The target is an anti-anti-sigma factor from an unclassified Actinoplanes: MTERRLAGGDPLAEPETEFTVSSAEPAPGCARLHCTGEIDEATAPRLGAAIRAARPGHQLIEVDLHDVTFLDSSAMNTLVRHRSDDYRLVLVRVPAHIRRLFEITGLADIFLA

The starting design is a 79-residue minibinder: SKYREAYREARENEGYGSKEYIKAQVAFFVQAKDILRENLGYSEEELEEQKEKMREIFAKDYGVSREEFEELVREAERE

Computed backbone of the complex, before any changes:
Amino acid sequence: MTERRLAGGDPLAEPETEFTVSSAEPAPGCARLHCTGEIDEATAPRLGAAIRAARPGHQLIEVDLHDVTFLDSSAMNTLVRHRSDDYRLVLVRVPAHIRRLFEITGLADIFLA
Amino acid sequence: SKYREAYREARENEGYGSKEYIKAQVAFFVQAKDILRENLGYSEEELEEQKEKMREIFAKDYGVSREEFEELVREAERE
Repeated sequence: MTERRLAGGDPLAEPETEFTVSSAEPAPGCARLHCTGEIDEATAPRLGAAIRAARPGHQLIEVDLHDVTFLDSSAMNTLVRHRSDDYRLVLVRVPAHIRRLFEITGLADIFLA
Repeated sequence: SKYREAYREARENEGYGSKEYIKAQVAFFVQAKDILRENLGYSEEELEEQKEKMREIFAKDYGVSREEFEELVREAERE
């Protein structure tokens, strides 16, 4: 399941945050969601929707952050709220500056495999 | 938000970013405290323990003194 990047439309508004998420199945029962761009309050709902769409048939959902350039507390909230006993939700290929955010909040052991 | 503004500024101002990036990390922690408390059930004691772990990281990786760290947290909390 794939979501498209939002493009800016109103020239008088602040630039819209670019964000994309696309899904793959690297192994049976494993979904990988490849994210690009910025995950903030405007885009985190699209990550949440992608996680929910990936749940059927998957016991492991990997969120690949390799191409994510910015992540704030809205993104963290989305990840925390989508945790479930029915599947594992983990972060993979995490850039160092984003990894640090999970380290300083104590969430690295939960999300970083 | 002030976190996004600080983070963007650090990202765009090469060489300046270490200090502003430090401030952005503290702002992120302050913003995240409600998530830790409300969604993960952290007690106030656990939040203080996590703050102390952050201070240790900042001392080790950035050379930030305890006094500097506490001022950064106070500044972020006022906002």

The site is a largely helical face of the target. Met76, Val80, Leu101, Ile104 and Leu107 offer greasy surface to the binder's second and third helices, with Asn77, His97 and Arg100 as polar neighbours. The binder's first helix lies against target loops carrying Glu38 and Phe70. All structures and effects described here come from a prediction model, and real binding may differ.

The first variant is M54V, and predicted affinity falls. In the binder's third helix, Met54 rests against the target's Ile104. Valine keeps that contact, so the cause is not obvious, though a short, branched side chain may fit less well than flexible methionine and is less at home in a helix.

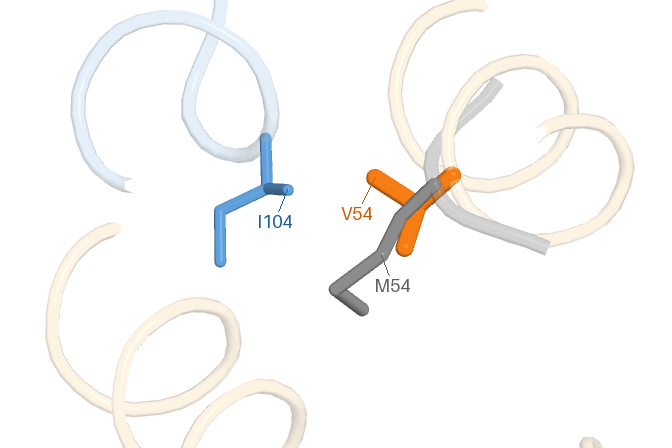
M54V beside the target's Ile104, with the old side chain in gray, the new one in orange and target residues in blue. Each close-up shows one of several predicted models, with close polar atoms joined by dashes; the description keeps to bonds found in a majority of the models.

D61W, further along that helix, is predicted to bind more weakly than the starting design. The binder's Asp61 forms a salt bridge with the target's Arg100. Tryptophan can lie against the arginine but cannot pair with its charge, which probably accounts for the loss.

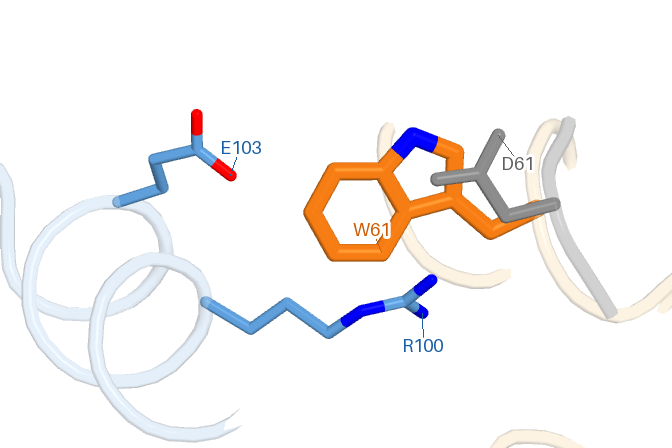
D61W with the target's Arg100 and Glu103.

With S1P, predicted affinity rises. The serine at the binder's N-terminus has no lasting contact, whereas proline meets the target's Phe70, and the binder's Tyr7 now reaches the target's Leu101. Proline rings sit well against aromatic ones, so this may help seat the first helix. The variant becomes the best design so far.

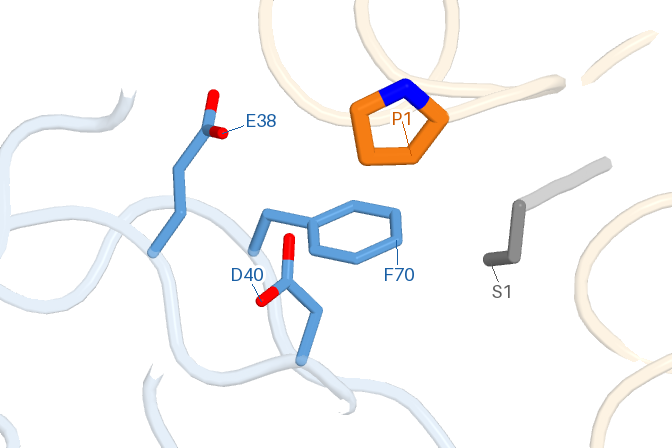
S1P with the target's Glu38, Asp40 and Phe70, the old binder superimposed on the new pose.

Y16F lowers predicted affinity relative to that design. Tyr16, in the loop after the binder's first helix, touches the target's Ala96 and His97, and phenylalanine retains only His97. No hydrogen bond is seen for the lost hydroxyl, so it may simply add reach or suit a partly exposed position.

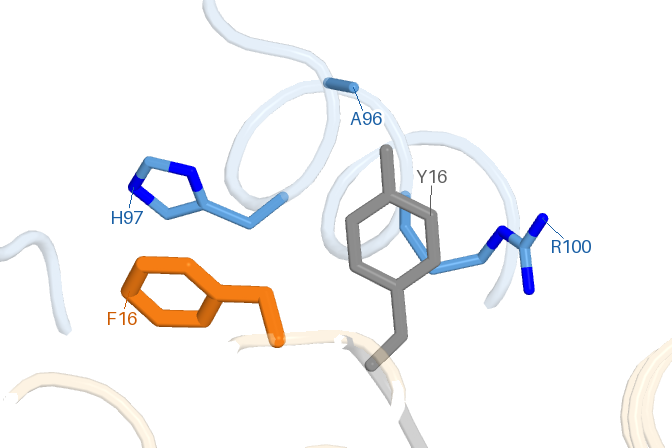
Y16F near the target's Ala96, His97 and Arg100.

The pair M54Q+I57V is predicted to bind much more weakly. In the third helix, Gln54 stays against the target's Ile104 and adds a hydrogen bond to the backbone of Glu103, while position 57 is marginal to the interface either way. Further off, the binder's Tyr21 loses its hold on the target's His97. Reducing the hydrophobic bulk of this helix may disturb the binder's fit, but the two mutations cannot be separated.

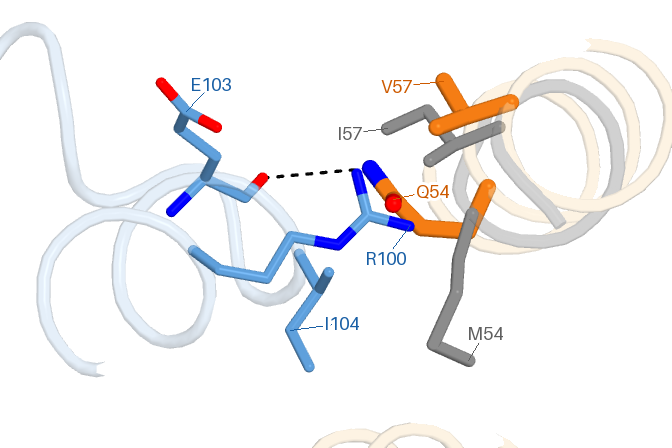
M54Q+I57V facing the target's Arg100, Glu103 and Ile104.

For F29D+A32T, predicted affinity drops sharply. Both positions lie in the binder's second helix. Phe29 covers the target's Ile104 and Thr105, which aspartate only grazes, and threonine at 32 trades alanine's contact with the target's Met76 for Ser73 and Thr105. A charge beside greasy surface and a larger residue in a close fit could each be costly.

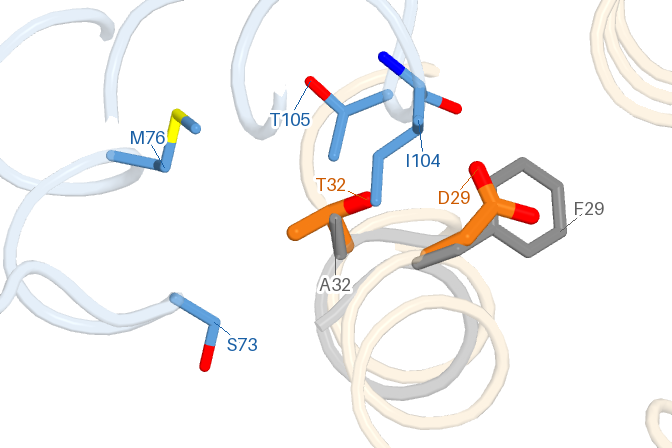
F29D+A32T with the target's Ser73, Met76, Ile104 and Thr105.

R4N+F28R brings a large fall in predicted affinity. The model cannot place this binder reliably, so only the old contacts can be read. The binder's Arg4 pairs with the target's Glu38, and Phe28, in the second helix, nestles among the target's Leu71, Asp72, Ser73, Met76, Leu101 and Thr105. Arginine looks ill suited to that largely nonpolar pocket, although losing the charge at position 4 may also contribute.

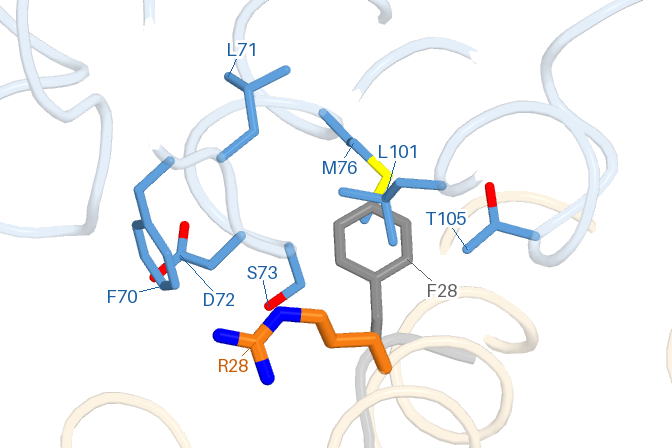
F28R among the target's Phe70, Leu71, Asp72, Ser73, Met76, Leu101 and Thr105.

G17Q+I35V is predicted to bind more tightly. Binder position 17 lies in a loop and has no persistent target contact with either residue. In the second helix, Val35 keeps isoleucine's contacts with the target's Met76, Asn77 and Val80 but lets go of Ser73, and the binder's Gln25 gains a hydrogen bond to the target's Arg100. The helix may settle a little differently, though neither mutation can be credited alone. Both join S1P in the best design so far.

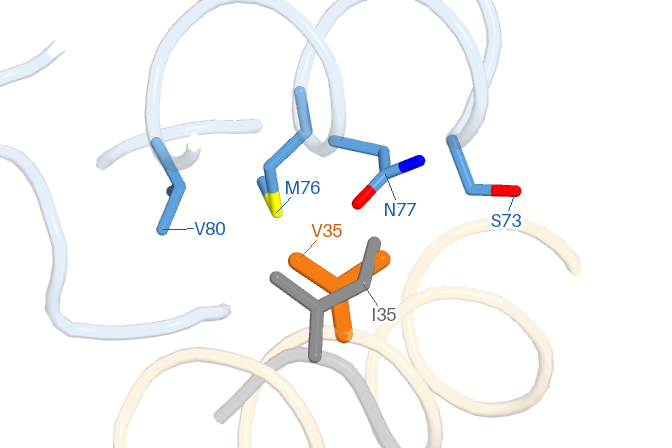
I35V against the target's Ser73, Met76, Asn77 and Val80.

Predicted affinity falls with Q50K+I57L. Gln50, in the binder's third helix, hydrogen-bonds to the backbone of the target's Ile104 and leans on Thr105. Lysine bonds to the Thr105 backbone instead and gives up the snug contact, while Leu57 remains as peripheral as isoleucine. Glutamine may fit this helix end better, but the pairing leaves that uncertain.

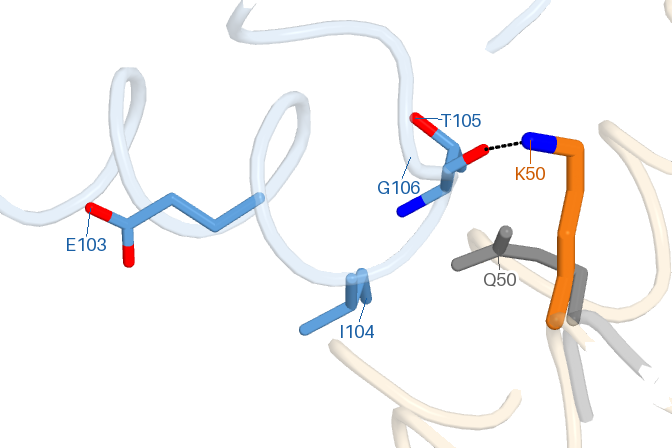
Q50K with the target's Glu103, Ile104, Thr105 and Gly106.

R4K+D61E conserves both charges and is predicted to bind more weakly. The binder's Lys4 still pairs with the target's Glu38 and also reaches Asp40 and Phe70. Glu61, however, only brushes the target's Arg100, and the salt bridge is gone. That seems the likelier cause, suggesting that side-chain length matters here as well as charge.

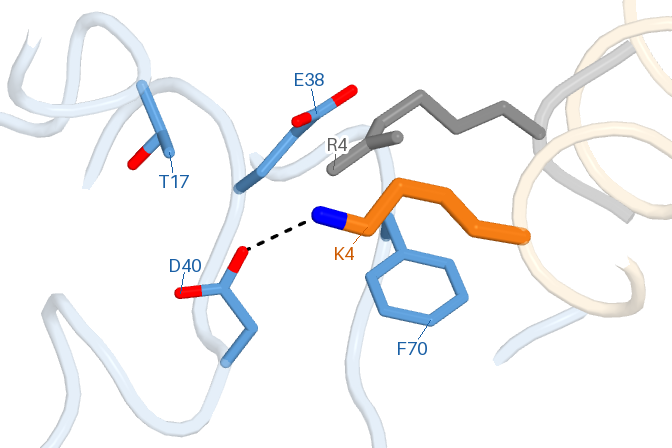
R4K with the target's Thr17, Glu38, Asp40 and Phe70.

D61F lowers predicted affinity. Like tryptophan, phenylalanine lies against the target's Arg100 in place of the salt bridge, and the binder's Tyr16 and Gln25 lose their contacts with that arginine too. Aspartate may hold Arg100 where these other side chains can reach it.

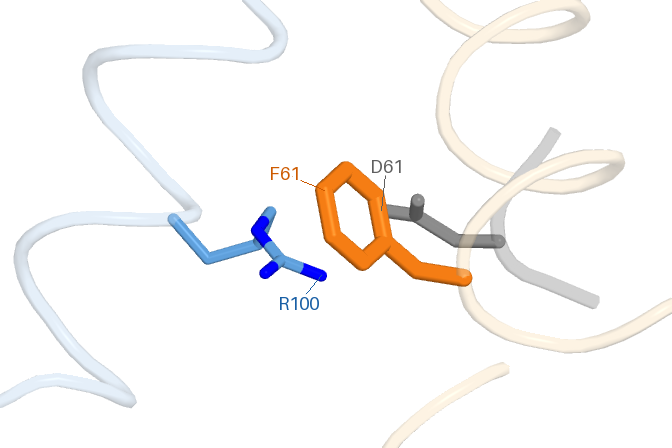
D61F beside the target's Arg100.

The variant Q25E+N39G is predicted to bind more weakly. In the binder's second helix, Glu25 turns glutamine's hydrogen bond with the target's Arg100 into a salt bridge but no longer touches Ile104. Gly39 forfeits asparagine's hydrogen bond to the target's Asn77. Whatever the new charge pair offers, the combination does not come out ahead.

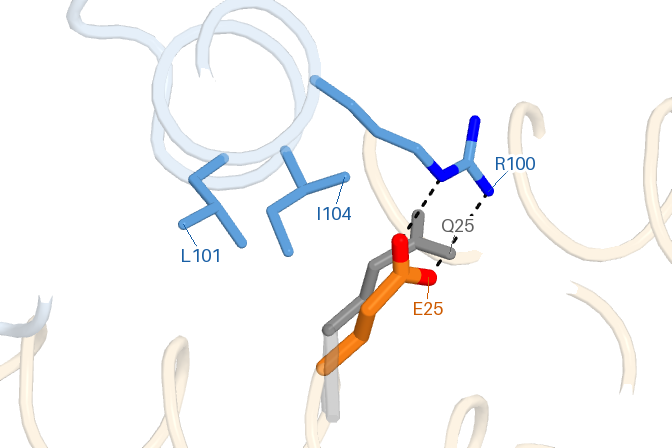
Q25E with the target's Arg100, Leu101 and Ile104.

With E14L, predicted affinity falls. Glu14, in a binder loop, only skims the target's Ala96, and leucine finds no regular partner, so local contacts explain little. The effect may be indirect, since the binder's Tyr7 and Ala10 loosen their contacts with the target.

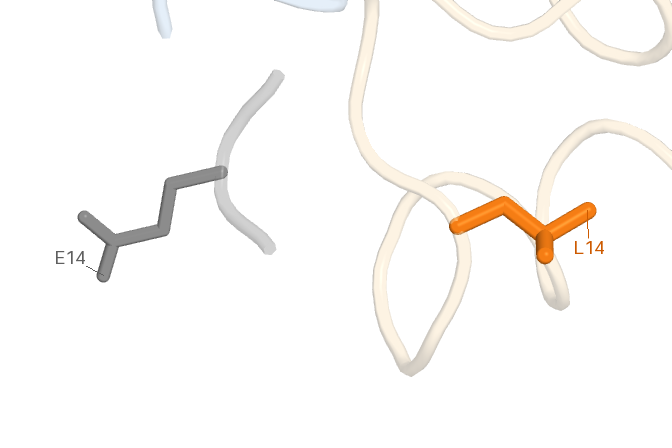
E14L, with the old binder superimposed on the new pose and no target residue near enough to draw.

R11N also weakens predicted binding. From the binder's first helix, Arg11 stretches across the target's Thr69 and His97. Asparagine hydrogen-bonds to His97 but no longer reaches Thr69, so the long side chain's coverage seems to be worth more than the new bond.

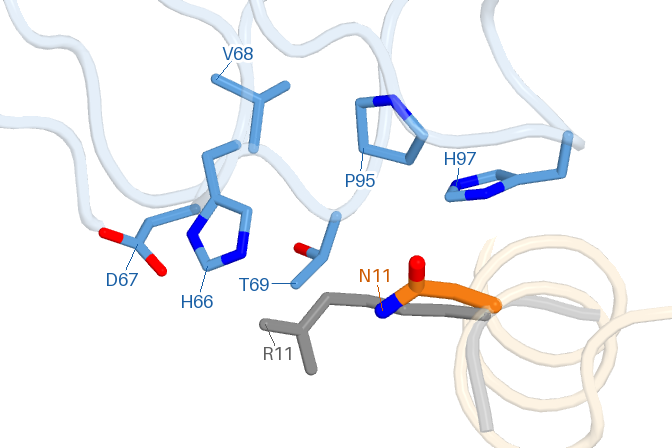
R11N with the target's Thr69, His97 and neighbouring residues.

When N39G is made alone, predicted affinity falls. The binder's hydrogen bond to the target's Asn77 disappears, leaving a glancing contact with Val80, and glycine tends to loosen a helix. This mutation could therefore account for the earlier Q25E+N39G result, and the effect of Q25E itself stays open.

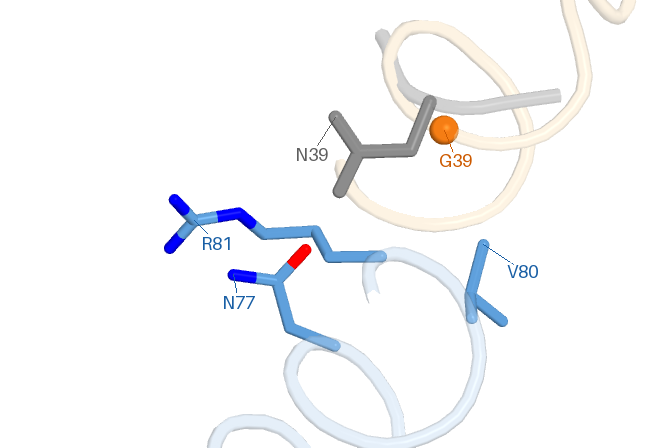
N39G near the target's Asn77, Val80 and Arg81.

A32F is predicted to bind far more weakly. The binder's small Ala32 sits against the target's Met76, and phenylalanine spreads onto Ser73, Thr105 and Leu107 as well. Meanwhile the binder's Tyr7 loses contact with the target's Leu71, Ile98 and Leu101. The ring probably wedges the surfaces apart, and the earlier variant with threonine here is also consistent with a shortage of room.

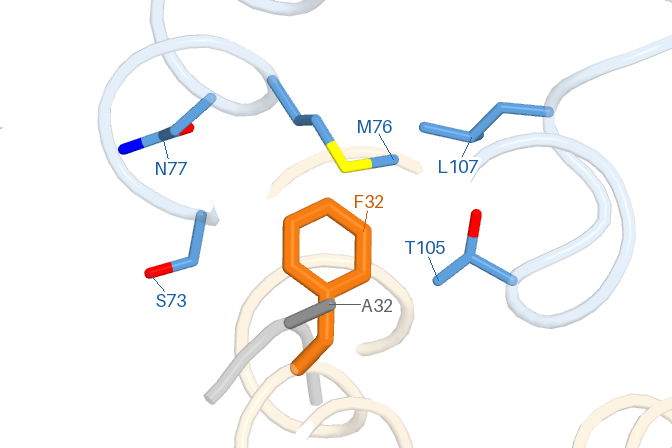
A32F among the target's Ser73, Met76, Asn77, Thr105 and Leu107.

For Y7L+R8K, in the binder's first helix, predicted affinity falls. Tyr7 lies against the target's Phe70, Ile98 and Leu101 and hydrogen-bonds to the backbone of Leu71. Leucine loses both Ile98 and that bond. Lys8, unlike the arginine it replaces, pairs with the target's Glu38 and touches Thr69 and Phe70, but this apparently does not make up for the tyrosine.

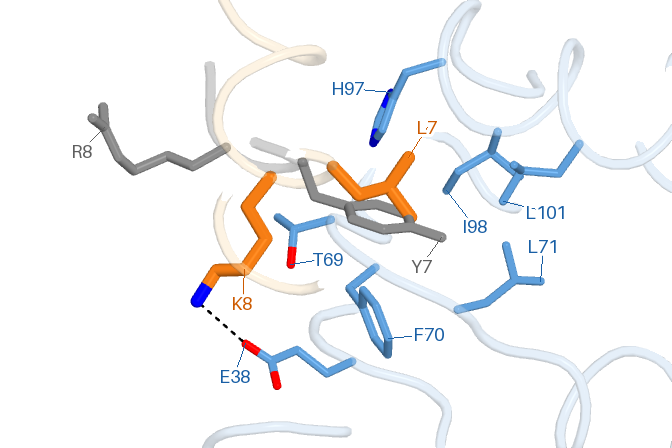
Y7L+R8K with the target's Glu38, Thr69, Phe70, Leu71, His97, Ile98 and Leu101.

The best design overall carries S1P+G17Q+I35V, has a confidently modelled interface and is predicted to bind more tightly than the start: PKYREAYREARENEGYQSKEYIKAQVAFFVQAKDVLRENLGYSEEELEEQKEKMREIFAKDYGVSREEFEELVREAERE

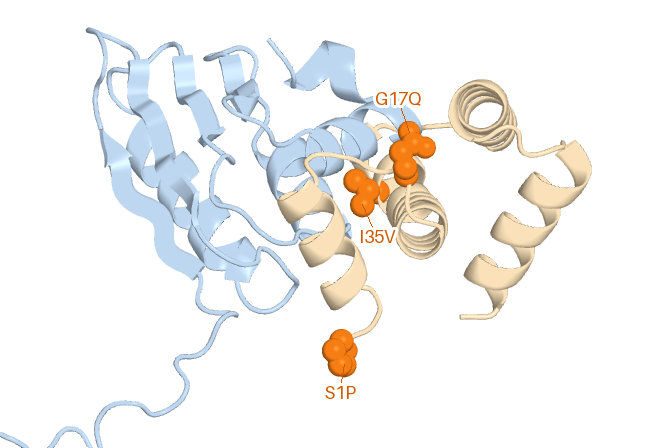
The final complex, with the target in pale blue, the binder in pale orange and side chains that differ from the start as orange spheres.

Against this target, the predictions favor a binder whose second helix presents a closely fitted hydrophobic face. That means an aromatic ring at 28 in the pocket by the target's Met76 and Leu101, a nonpolar residue at 29 and a small one at 32, with Val35, Leu36 and Leu40 covering the target's Met76, Val80 and Leu107. The evidence for binder positions 28, 29 and 35 comes only from paired mutations. Along the rest of the binder, the predictions favor proline at 1, tyrosine at 7 and 16, long side chains at 11 and 54, and probably a positive charge at 4 facing the target's Glu38.

At the rim, the favored polar contacts are specific: the binder's Asp61 with the target's Arg100, supported by Gln25 and Tyr62, the binder's Asn39 with the target's Asn77, and probably the binder's Gln50 with the backbone of the target's Ile104. The predictions argue against bulk at 32, charges in the hydrophobic centre, glycine at 39, and giving up the salt bridge at 61 for aromatic contact.